# Fitting a minibinder to ribonuclease H

A binder at this site on ribonuclease H faces several kinds of chemistry at once. Tryptophan and tyrosine rings offer nonpolar surface, but they lie among charged side chains and polar loops. Covering the rings releases water, while covering a polar group costs energy unless the binder supplies a new partner for it.

Target sequence: MKKVELYTDGACRGNPGPGGWGAILVYGKYRRELSGGEECTTNNRMELTAAIEGLSALKEPCEVTLTSDSRYLVDAVTLGWLDEWRRKNWRLKSHGTVKNPELWEKLAALLEVHRVGFVWVKGHDGHPENERCDQLATTEADKFKPIPAPAGETKETEGENG

Starting binder, a 67-residue helical minibinder: QTLAEKAKGMSSSQIKDFLAEKVEELRKEGDAEALQELKPELLQGYDDSPEFEKAAAEVIEEMDKLQ

Predicted structure:
Amino acid sequence: MKKVELYTDGACRGNPGPGGWGAILVYGKYRRELSGGEECTTNNRMELTAAIEGLSALKEPCEVTLTSDSRYLVDAVTLGWLDEWRRKNWRLKSHGTVKNPELWEKLAALLEVHRVGFVWVKGHDGHPENERCDQLATTEADKFKPIPAPAGETKETEGENG
Amino acid sequence: QTLAEKAKGMSSSQIKDFLAEKVEELRKEGDAEALQELKPELLQGYDDSPEFEKAAAEVIEEMDKLQ
Repeated sequence: MKKVELYTDGACRGNPGPGGWGAILVYGKYRRELSGGEECTTNNRMELTAAIEGLSALKEPCEVTLTSDSRYLVDAVTLGWLDEWRRKNWRLKSHGTVKNPELWEKLAALLEVHRVGFVWVKGHDGHPENERCDQLATTEADKFKPIPAPAGETKETEGENG
Repeated sequence: QTLAEKAKGMSSSQIKDFLAEKVEELRKEGDAEALQELKPELLQGYDDSPEFEKAAAEVIEEMDKLQ
């Protein structure tokens, strides 16, 4: 198997709100940056999407070291939460449901194809590839920044349209 | 009802106190399994509101320091 480094990060302006994701694949001398955005999403969804898109870009089964600053992503896989959630049909013992099950299913399928090891890093702590992924993600999120509504217009029109 | 649903309408400061009280309650009971199940619920709750996300992140950081 080829040995690949994958770095991922998600960002969101508001939660929910405009968001973006970034991913960097490294294989020997080859380096590929990936990114995308979504007008109304959450940070957790963007963290998952970065991992899904990064792994999906691989054209064959690989041995992947995936580095992320998301405890949501890393803990769910490494502590066995994802396997348990799938077994229990996305239900929590607290009578709630697991959020983002469609993204978790996509990730789980990719984890069956590739041999993926997860590494957690503290965000904004001098990790160059993590910082570049953050920049990619925030640049994508900023493409959707809404234009603020004028305060007077909102006050004057709202009273009649109800 | 989830902790995020119970926390609707609270400020981030109020949510932090609410969550910290729950952590302390479970710790005093010595229920390590319940504490393990709390973290996924907190992390998932980030999607519910910015106020919950801020408070939960601080509580999780404190939980991780004690491990």

Every structure and every effect on binding described here comes from computation, not measurement. Each candidate changes the binder and is compared with the incumbent, the best design so far, which is initially the starting binder.

## The third and fourth helices

What follows from changing Gln44 to Met and Glu53 to Asp? Binder Gln44 rests against target Val98 and Lys99 and hydrogen bonds to the Lys99 backbone. Binder Glu53 hydrogen bonds to target Asn15.

Prediction: A large predicted loss, with no reliable model of the complex. Methionine cannot replace the amide's hydrogen bond, and the shorter aspartate may fall short of Asn15. Either could be responsible.

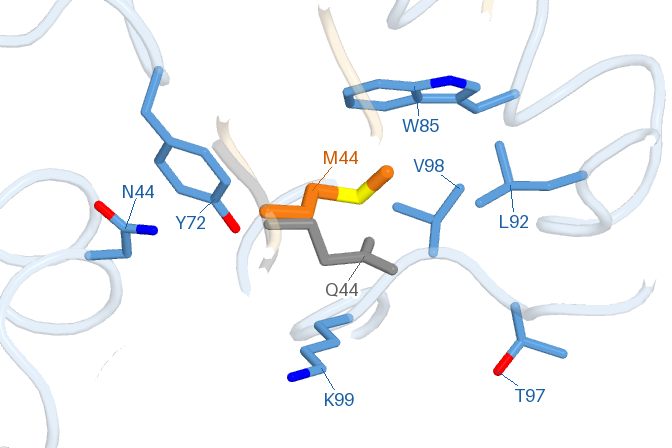
Gln44 to Met near target Tyr72, Val98 and Lys99, with the old side chain gray, the new one orange and target residues blue. These views use one predicted model apiece and draw its polar contacts as dashes; the discussion ignores those that don't recur across predictions.

How does the binder respond to Ser49 to Asp with Ile60 to Glu? Ser49, in a loop, only grazes target Asn15, while Ile60, in the fourth helix, leans on target Arg71.

Prediction: Predicted affinity decreases sharply, and the binder's placement becomes uncertain. Glutamate could in principle pair with Arg71, but binder Asp64 already does. Lost nonpolar contact or added charge on an already acidic stretch may be the cost.

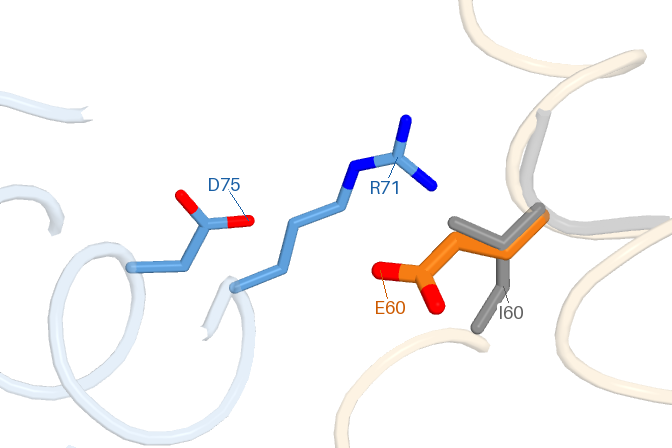
Ile60 to Glu, laid onto the earlier design's pose, with target Arg71 and Asp75.

What about Leu43 to Lys together with Asp47 to Leu? Leu43 sits against target Arg71, Tyr72 and Trp81, and its backbone hydrogen bonds to target Asn44. Asp47 hydrogen bonds to target Thr42 and Asn100 and touches Asn44.

Prediction: The pair is computed to be strongly unfavorable, and no dependable complex emerges. Both changes plausibly mismatch their surroundings, putting a charge among aromatic rings and a hydrocarbon among hydrogen-bonding groups.

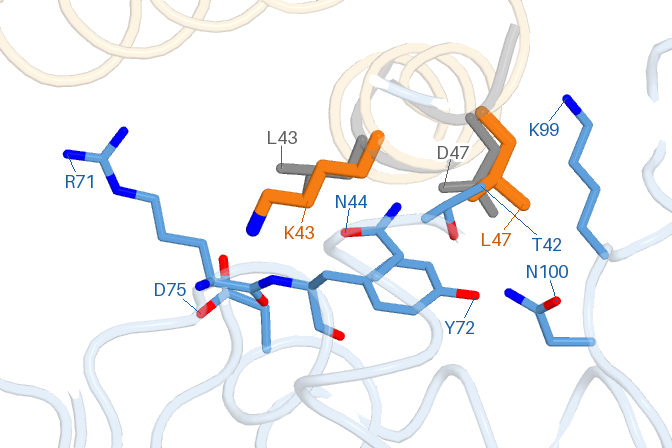
Asp47 to Leu and Leu43 to Lys, laid onto the earlier design's pose, with target Thr42, Asn44, Arg71 and Tyr72.

What is the effect of Glu37 to Lys with Leu43 to His? Glu37 lies against target Lys93, and Leu43 covers the patch formed by target Arg71, Tyr72 and Trp81.

Prediction: Predicted binding is much weaker, with no trustworthy arrangement of the two proteins. The new lysine may repel Lys93, and histidine is a more polar cover for the rings than leucine.

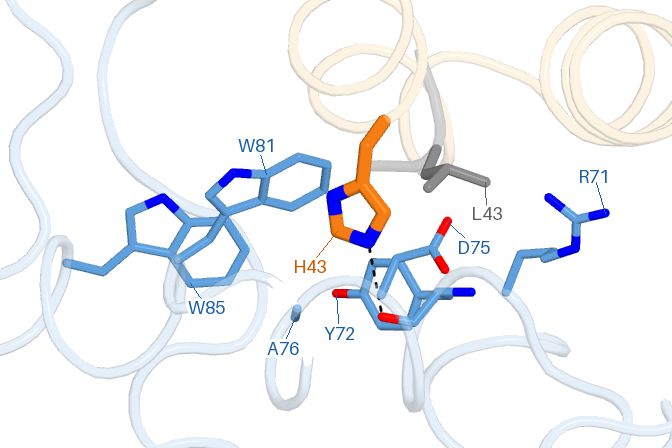
Leu43 to His, with target Arg71, Tyr72, Asp75 and Trp81.

How do Asp48 to Leu and Ala57 to Pro fare? Asp48 forms a salt bridge with target Lys99. Ala57, in the fourth helix, has no lasting contact with the target.

Prediction: Together they are predicted to impair binding severely, leaving the binding mode unresolved. Leucine cannot form the salt bridge, and proline, lacking a backbone NH, may disrupt its helix.

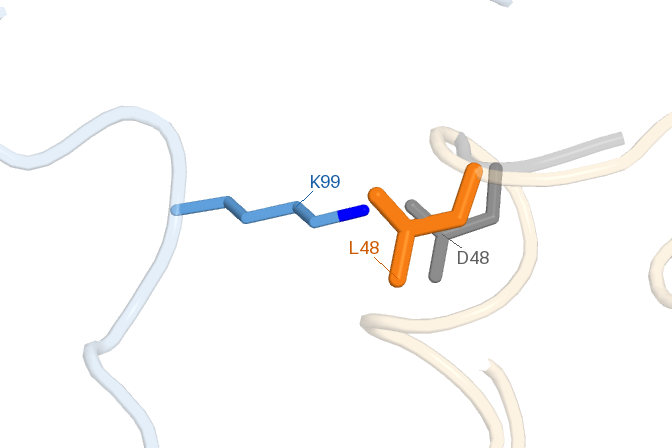
Asp48 to Leu, laid onto the earlier design's pose, with target Lys99.

## Around target Trp81 and Lys93

What does Leu43 to Phe do alone? The starting binder is still the incumbent, with Leu43 against target Arg71, Tyr72 and Trp81.

Prediction: Predicted affinity decreases. Phe43 keeps the backbone hydrogen bond to target Asn44 and touches Arg71 and Trp81, but loses Tyr72. In this setting, the rigid ring seems to fit less well than leucine.

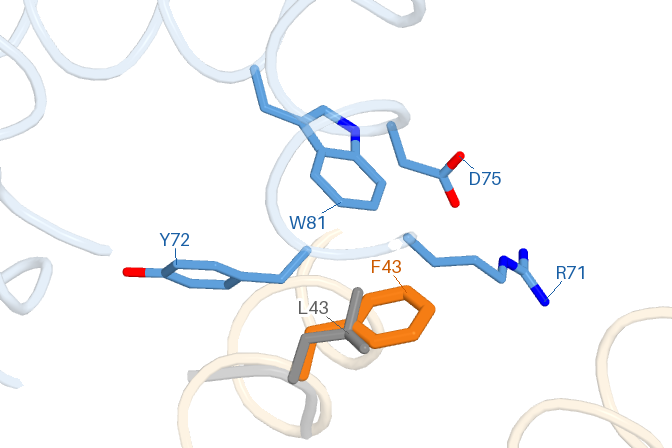
Leu43 to Phe, with target Arg71, Tyr72, Asp75 and Trp81.

And Glu37 to Leu alone? The glutamate's contact is with target Lys93, whose side chain has a hydrocarbon stem and a charged tip.

Prediction: This single change brings a large predicted loss and no credible docked structure. Nonpolar contact is apparently insufficient here, and the acidic group probably matters beside this lysine-bearing loop.

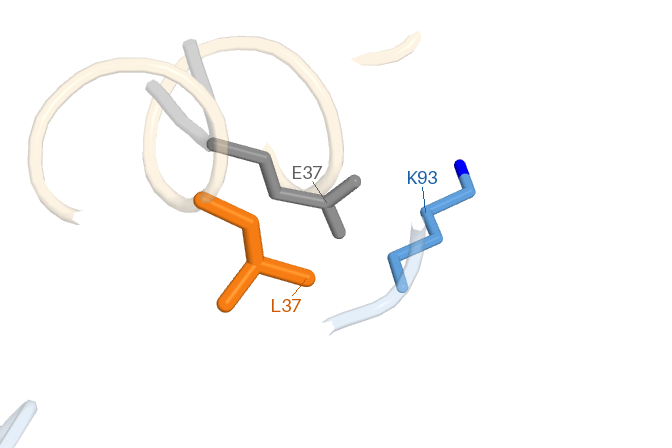
Glu37 to Leu, with target Lys93.

What happens when Pro40 becomes Val? Pro40 sits in the third helix and touches target Trp81.

Prediction: The change is computed to be favorable, and this candidate becomes the incumbent. Val40 keeps Trp81 and also reaches target Trp85 and Leu92, while binder Gln36 now meets Trp81. The branched side chain likely fills this hydrophobic cluster better, and restoring a backbone NH may steady the helix.

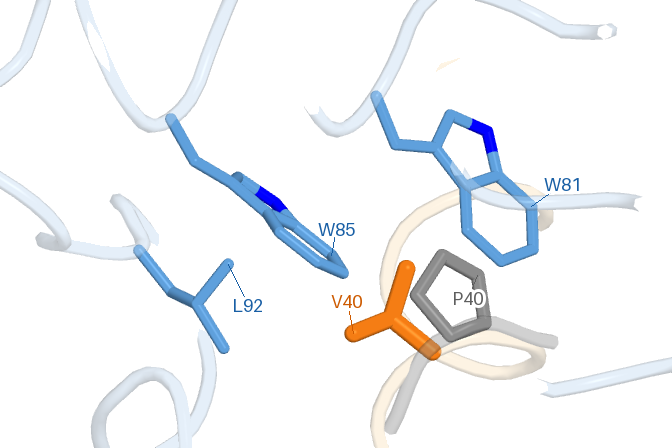
Pro40 to Val, with target Trp81, Trp85 and Leu92.

Does Leu19 to Phe make a difference? Leu19 belongs to the second helix and makes no consistent target contact.

Prediction: Predicted binding is essentially unchanged, so the incumbent stays. Phe19 is also clear of the target, which probably explains the tolerance. Elsewhere, binder Glu41 trades its contacts with target His95 for a hydrogen bond to Ser94.

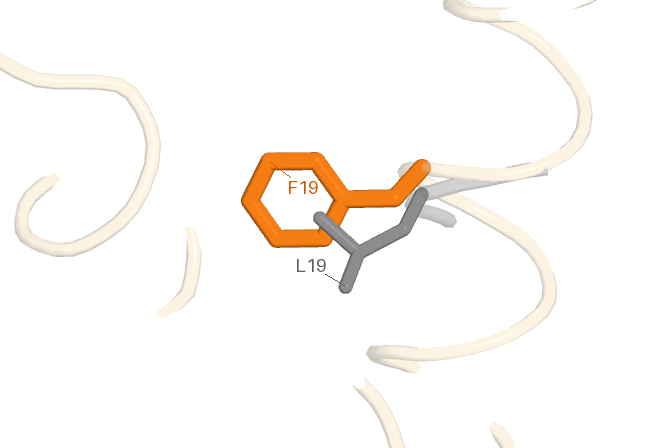
Leu19 to Phe, with no target residue near enough to be drawn.

## The middle of the third helix

What comes of Gln44 to Arg with Tyr46 to Phe? Gln44 hydrogen bonds to the backbones of target Thr97 and Lys99 and touches Val98. Tyr46 hydrogen bonds through its own backbone to target Asn15.

Prediction: Predicted affinity falls steeply, and no convincing complex forms in the model. Phenylalanine keeps the backbone and ring of tyrosine, so suspicion falls mainly on arginine, which brings length and positive charge close to Lys99. The effects are not separated, however.

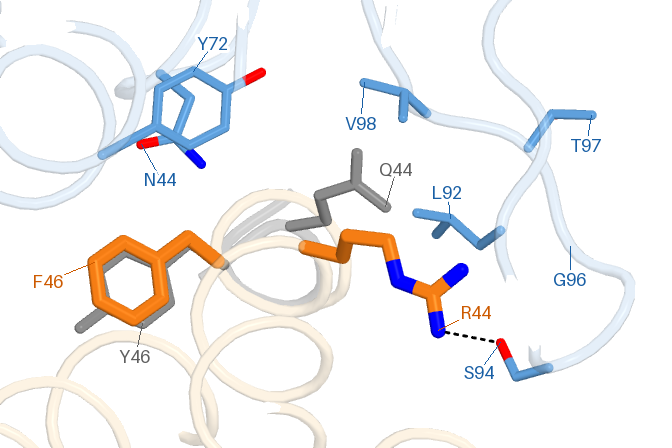
Gln44 to Arg and Tyr46 to Phe, with target Asn44, Tyr72, Thr97 and Val98.

How does Glu41 to His combine with Leu43 to Arg? Glu41 touches and hydrogen bonds to target His95, while Leu43 still covers target Arg71, Tyr72 and Trp81.

Prediction: The combination is computed to be highly unfavorable, with the binder's position left in doubt. Arginine would place positive charge beside Arg71, although the change at position 41 may contribute too.

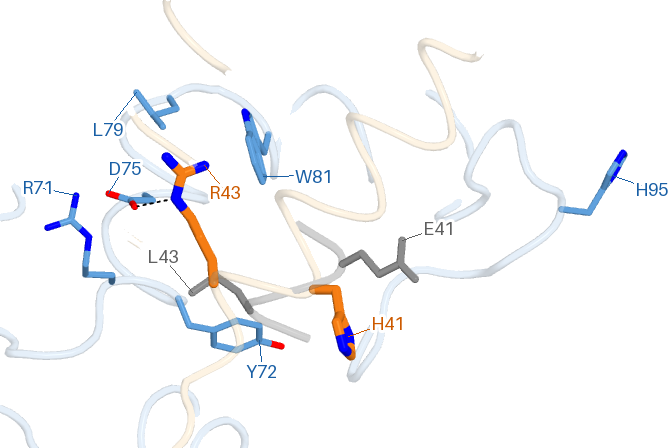
Leu43 to Arg and Glu41 to His, with target Arg71, Tyr72, Trp81 and His95.

What do Glu37 to Asp and Leu43 to Phe do together? In the incumbent, Glu37 touches target Lys93 and hydrogen bonds to Ser94 and to the backbone of both. Leu43 retains its contacts with target Arg71, Tyr72 and Trp81.

Prediction: A predicted gain, and both changes are carried forward. Asp37 keeps the bonds to the loop backbone and touches target Leu92. Phe43 holds leucine's partners and adds target Asp75, and binder Glu33 settles against Lys93. Binder Lys39 loses its salt bridge to Asp75, and Glu41 leaves His95.

Phenylalanine was computed to be unfavorable earlier, but now it keeps Tyr72. Val40 or Asp37 may seat the helix differently, or Asp37 may supply the gain itself.

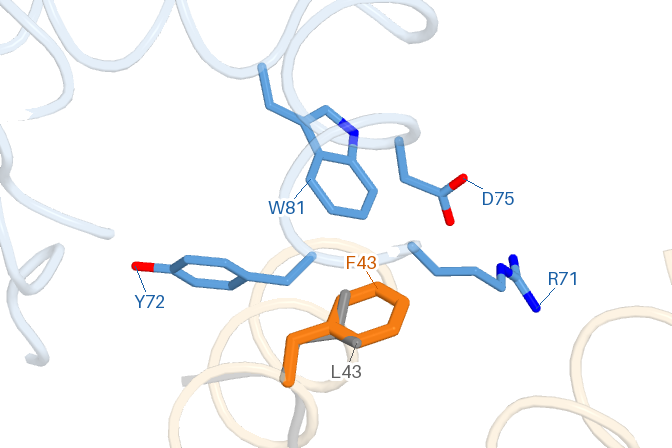
Leu43 to Phe, with target Arg71, Tyr72, Asp75 and Trp81.

What is the result of Asp47 to Trp? Asp47 nestles against target Thr42 and Asn44, hydrogen bonding to both and to the Asn44 backbone.

Prediction: Predicted binding is far weaker. Trp47 merely brushes target Asn15, Pro16 and Thr42, and binder Phe43 loses touch with target Asp75. The bulky indole apparently cannot occupy the polar niche or replace the carboxylate's hydrogen bonds.

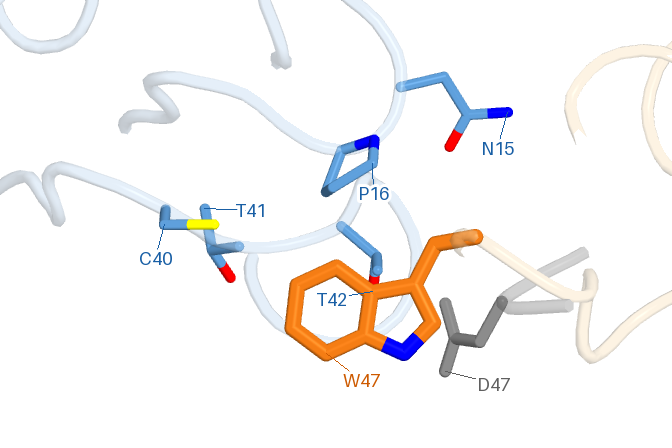
Asp47 to Trp, with the old binder laid onto the new pose, near target Asn15, Pro16 and Thr42.

## The two ends of the third helix and the patch between

How do Glu33 to Ala and Asp37 to Glu affect the complex? Glu33 forms salt bridges with target Lys88 and Lys93. Asp37 touches target Leu92 and bonds to the backbones of Lys93 and Ser94.

Prediction: The pair is predicted to impair binding. Ala33 has no steady partner, though Glu37 keeps the loop bonds and adds side-chain contacts with Lys93 and Ser94. Binder Val40 loses target Leu92, and binder Gln44 loses target Val98. Either the truncation at 33 or the longer acid at 37 may loosen the fit.

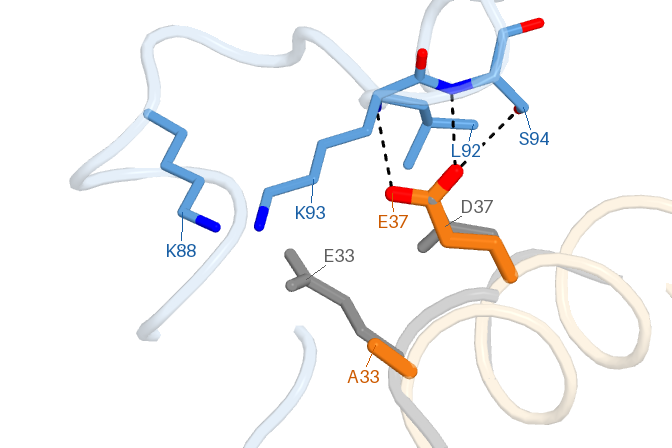
Asp37 to Glu and Glu33 to Ala, with target Lys88, Leu92, Lys93 and Ser94.

What about Lys6 to Arg with Tyr46 to Met? Lys6, in the first helix, makes no steady target contact, and Tyr46 now only skims target Asn15 and Asn44.

Prediction: Predicted affinity increases, and the new incumbent carries both changes. Arg6 has no lasting target contact, and Met46 only grazes Asn15. Binder Asp37 loses its bond to the target's Ser94 backbone, and binder Phe43 its contact with target Asp75. The contacts do not explain the gain, and neither change can claim it alone.

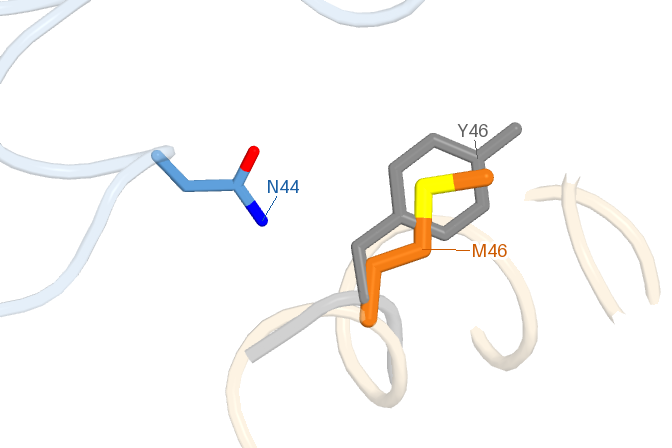
Tyr46 to Met, with target Asn44.

What follows from Asp47 to Tyr and Asp48 to Leu? Asp47 hydrogen bonds to target Asn15, Thr42 and Asn44, and Asp48 pairs with target Lys99.

Prediction: The result is a predicted loss. Tyr47 lies against target Asn15, Pro16 and the terminal Gly162, while Leu48 finds no regular partner. The new packing probably cannot repay the missing hydrogen bonds and salt bridge.

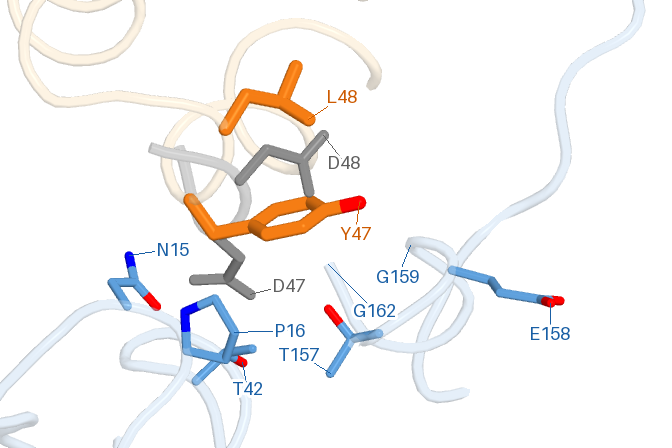
Asp47 to Tyr and Asp48 to Leu, with target Asn15, Pro16, Thr42 and Gly162.

How does Met46 to Asn fare? Methionine has only a glancing contact with target Asn15.

Prediction: Predicted binding is weaker. Asn46 brushes target Asn15 and Asn44, and binder Asp47 loses its hydrogen bond to Asn15. Position 46 may act indirectly by positioning its neighbor, and asparagine favors helices less than methionine does.

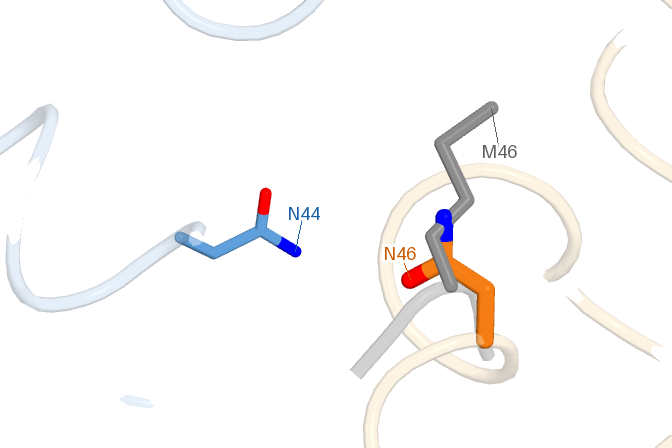
Met46 to Asn, with target Asn44.

What does reversing a charge with Glu33 to Arg do? In this incumbent, Glu33 pairs with target Lys88 and rests on Lys93.

Prediction: Predicted affinity stays about level, and Glu33 is retained. Arg33 keeps the Lys93 contact and forms a salt bridge with target Glu84, despite lying near the like charge of Lys88. With both charges available on the target, one pairing seems able to replace another.

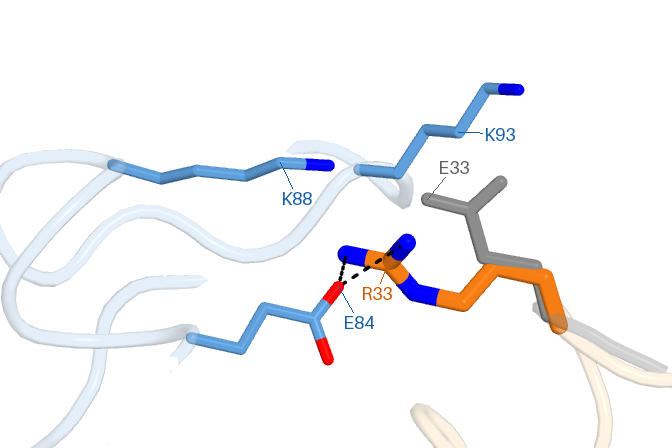
Glu33 to Arg, with target Glu84, Lys88 and Lys93.

What happens with Glu33 to Tyr and Phe43 to Gln? Glu33 contacts target Lys88 and Lys93, and Phe43 covers target Arg71, Tyr72 and Trp81.

Prediction: These changes are computed to be unfavorable. Tyr33 touches Lys93 but forms no salt bridge. Gln43 keeps Tyr72 and the backbone bond to target Asn44 and adds a hydrogen bond to target Asp75, but gives up Arg71 and Trp81. Binder Asp37 takes over from Glu41 in bonding to target Ser94. The new polar contacts probably fail to offset the lost packing and charge pairing.

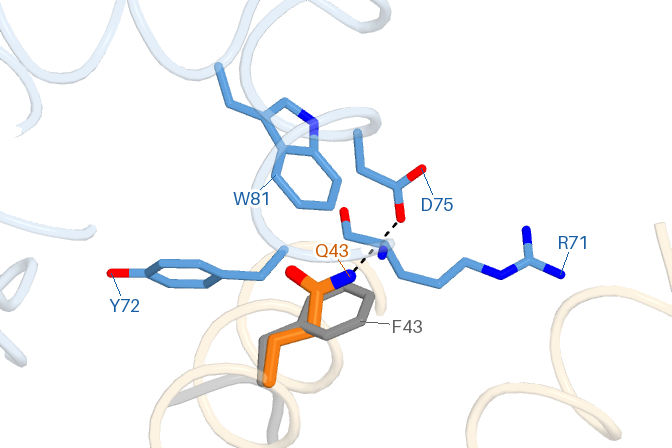
Phe43 to Gln, with target Arg71, Tyr72, Asp75 and Trp81.

## What this target wants from a binder

The best design carries Lys6 to Arg, Glu37 to Asp, Pro40 to Val, Leu43 to Phe and Tyr46 to Met. Its predicted binding is much stronger than that of the starting binder, and its interface is modelled with confidence.

Best design: QTLAERAKGMSSSQIKDFLAEKVEELRKEGDAEALQDLKVELFQGMDDSPEFEKAAAEVIEEMDKLQ

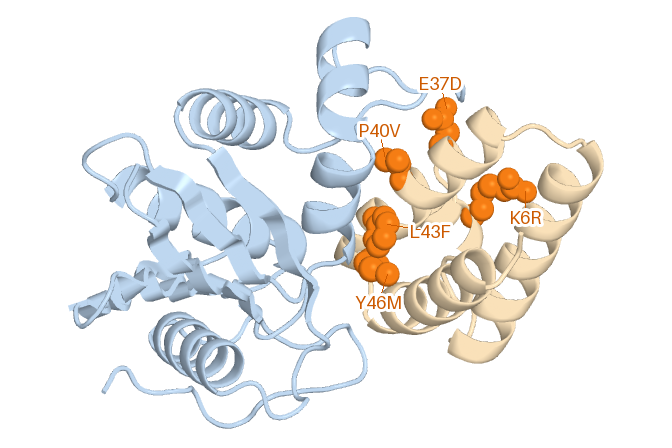
The whole final complex, with the target pale blue, the binder pale orange and side chains that differ from the start as orange spheres.

The predictions favor a nonpolar center on the binder's third helix. Val40 meets target Tyr72, Trp81, Trp85 and Leu92, and is the only retained change whose predicted benefit is isolated. Position 43 suits leucine or phenylalanine, depending on the surrounding residues. Every candidate with a polar or positive residue there shows a predicted loss, though each also carries another change.

Around that center, the predictions favor matched polar groups: an acid at binder position 37 for the target's Lys93 loop, glutamine at 44 for the backbone of target Thr97 and Lys99, and aspartate at 47 for target Asn15, Thr42 and Asn44. Binder Asp48 and Asp64 add salt bridges to target Lys99 and Arg71, although neither is tested alone. Position 33 accepts a long side chain of either charge, and position 46 prefers methionine to asparagine.

Above all, the predictions argue against trading the acids at binder positions 37 and 47 for nonpolar or bulky side chains, and they suggest keeping proline out of the helices at this interface.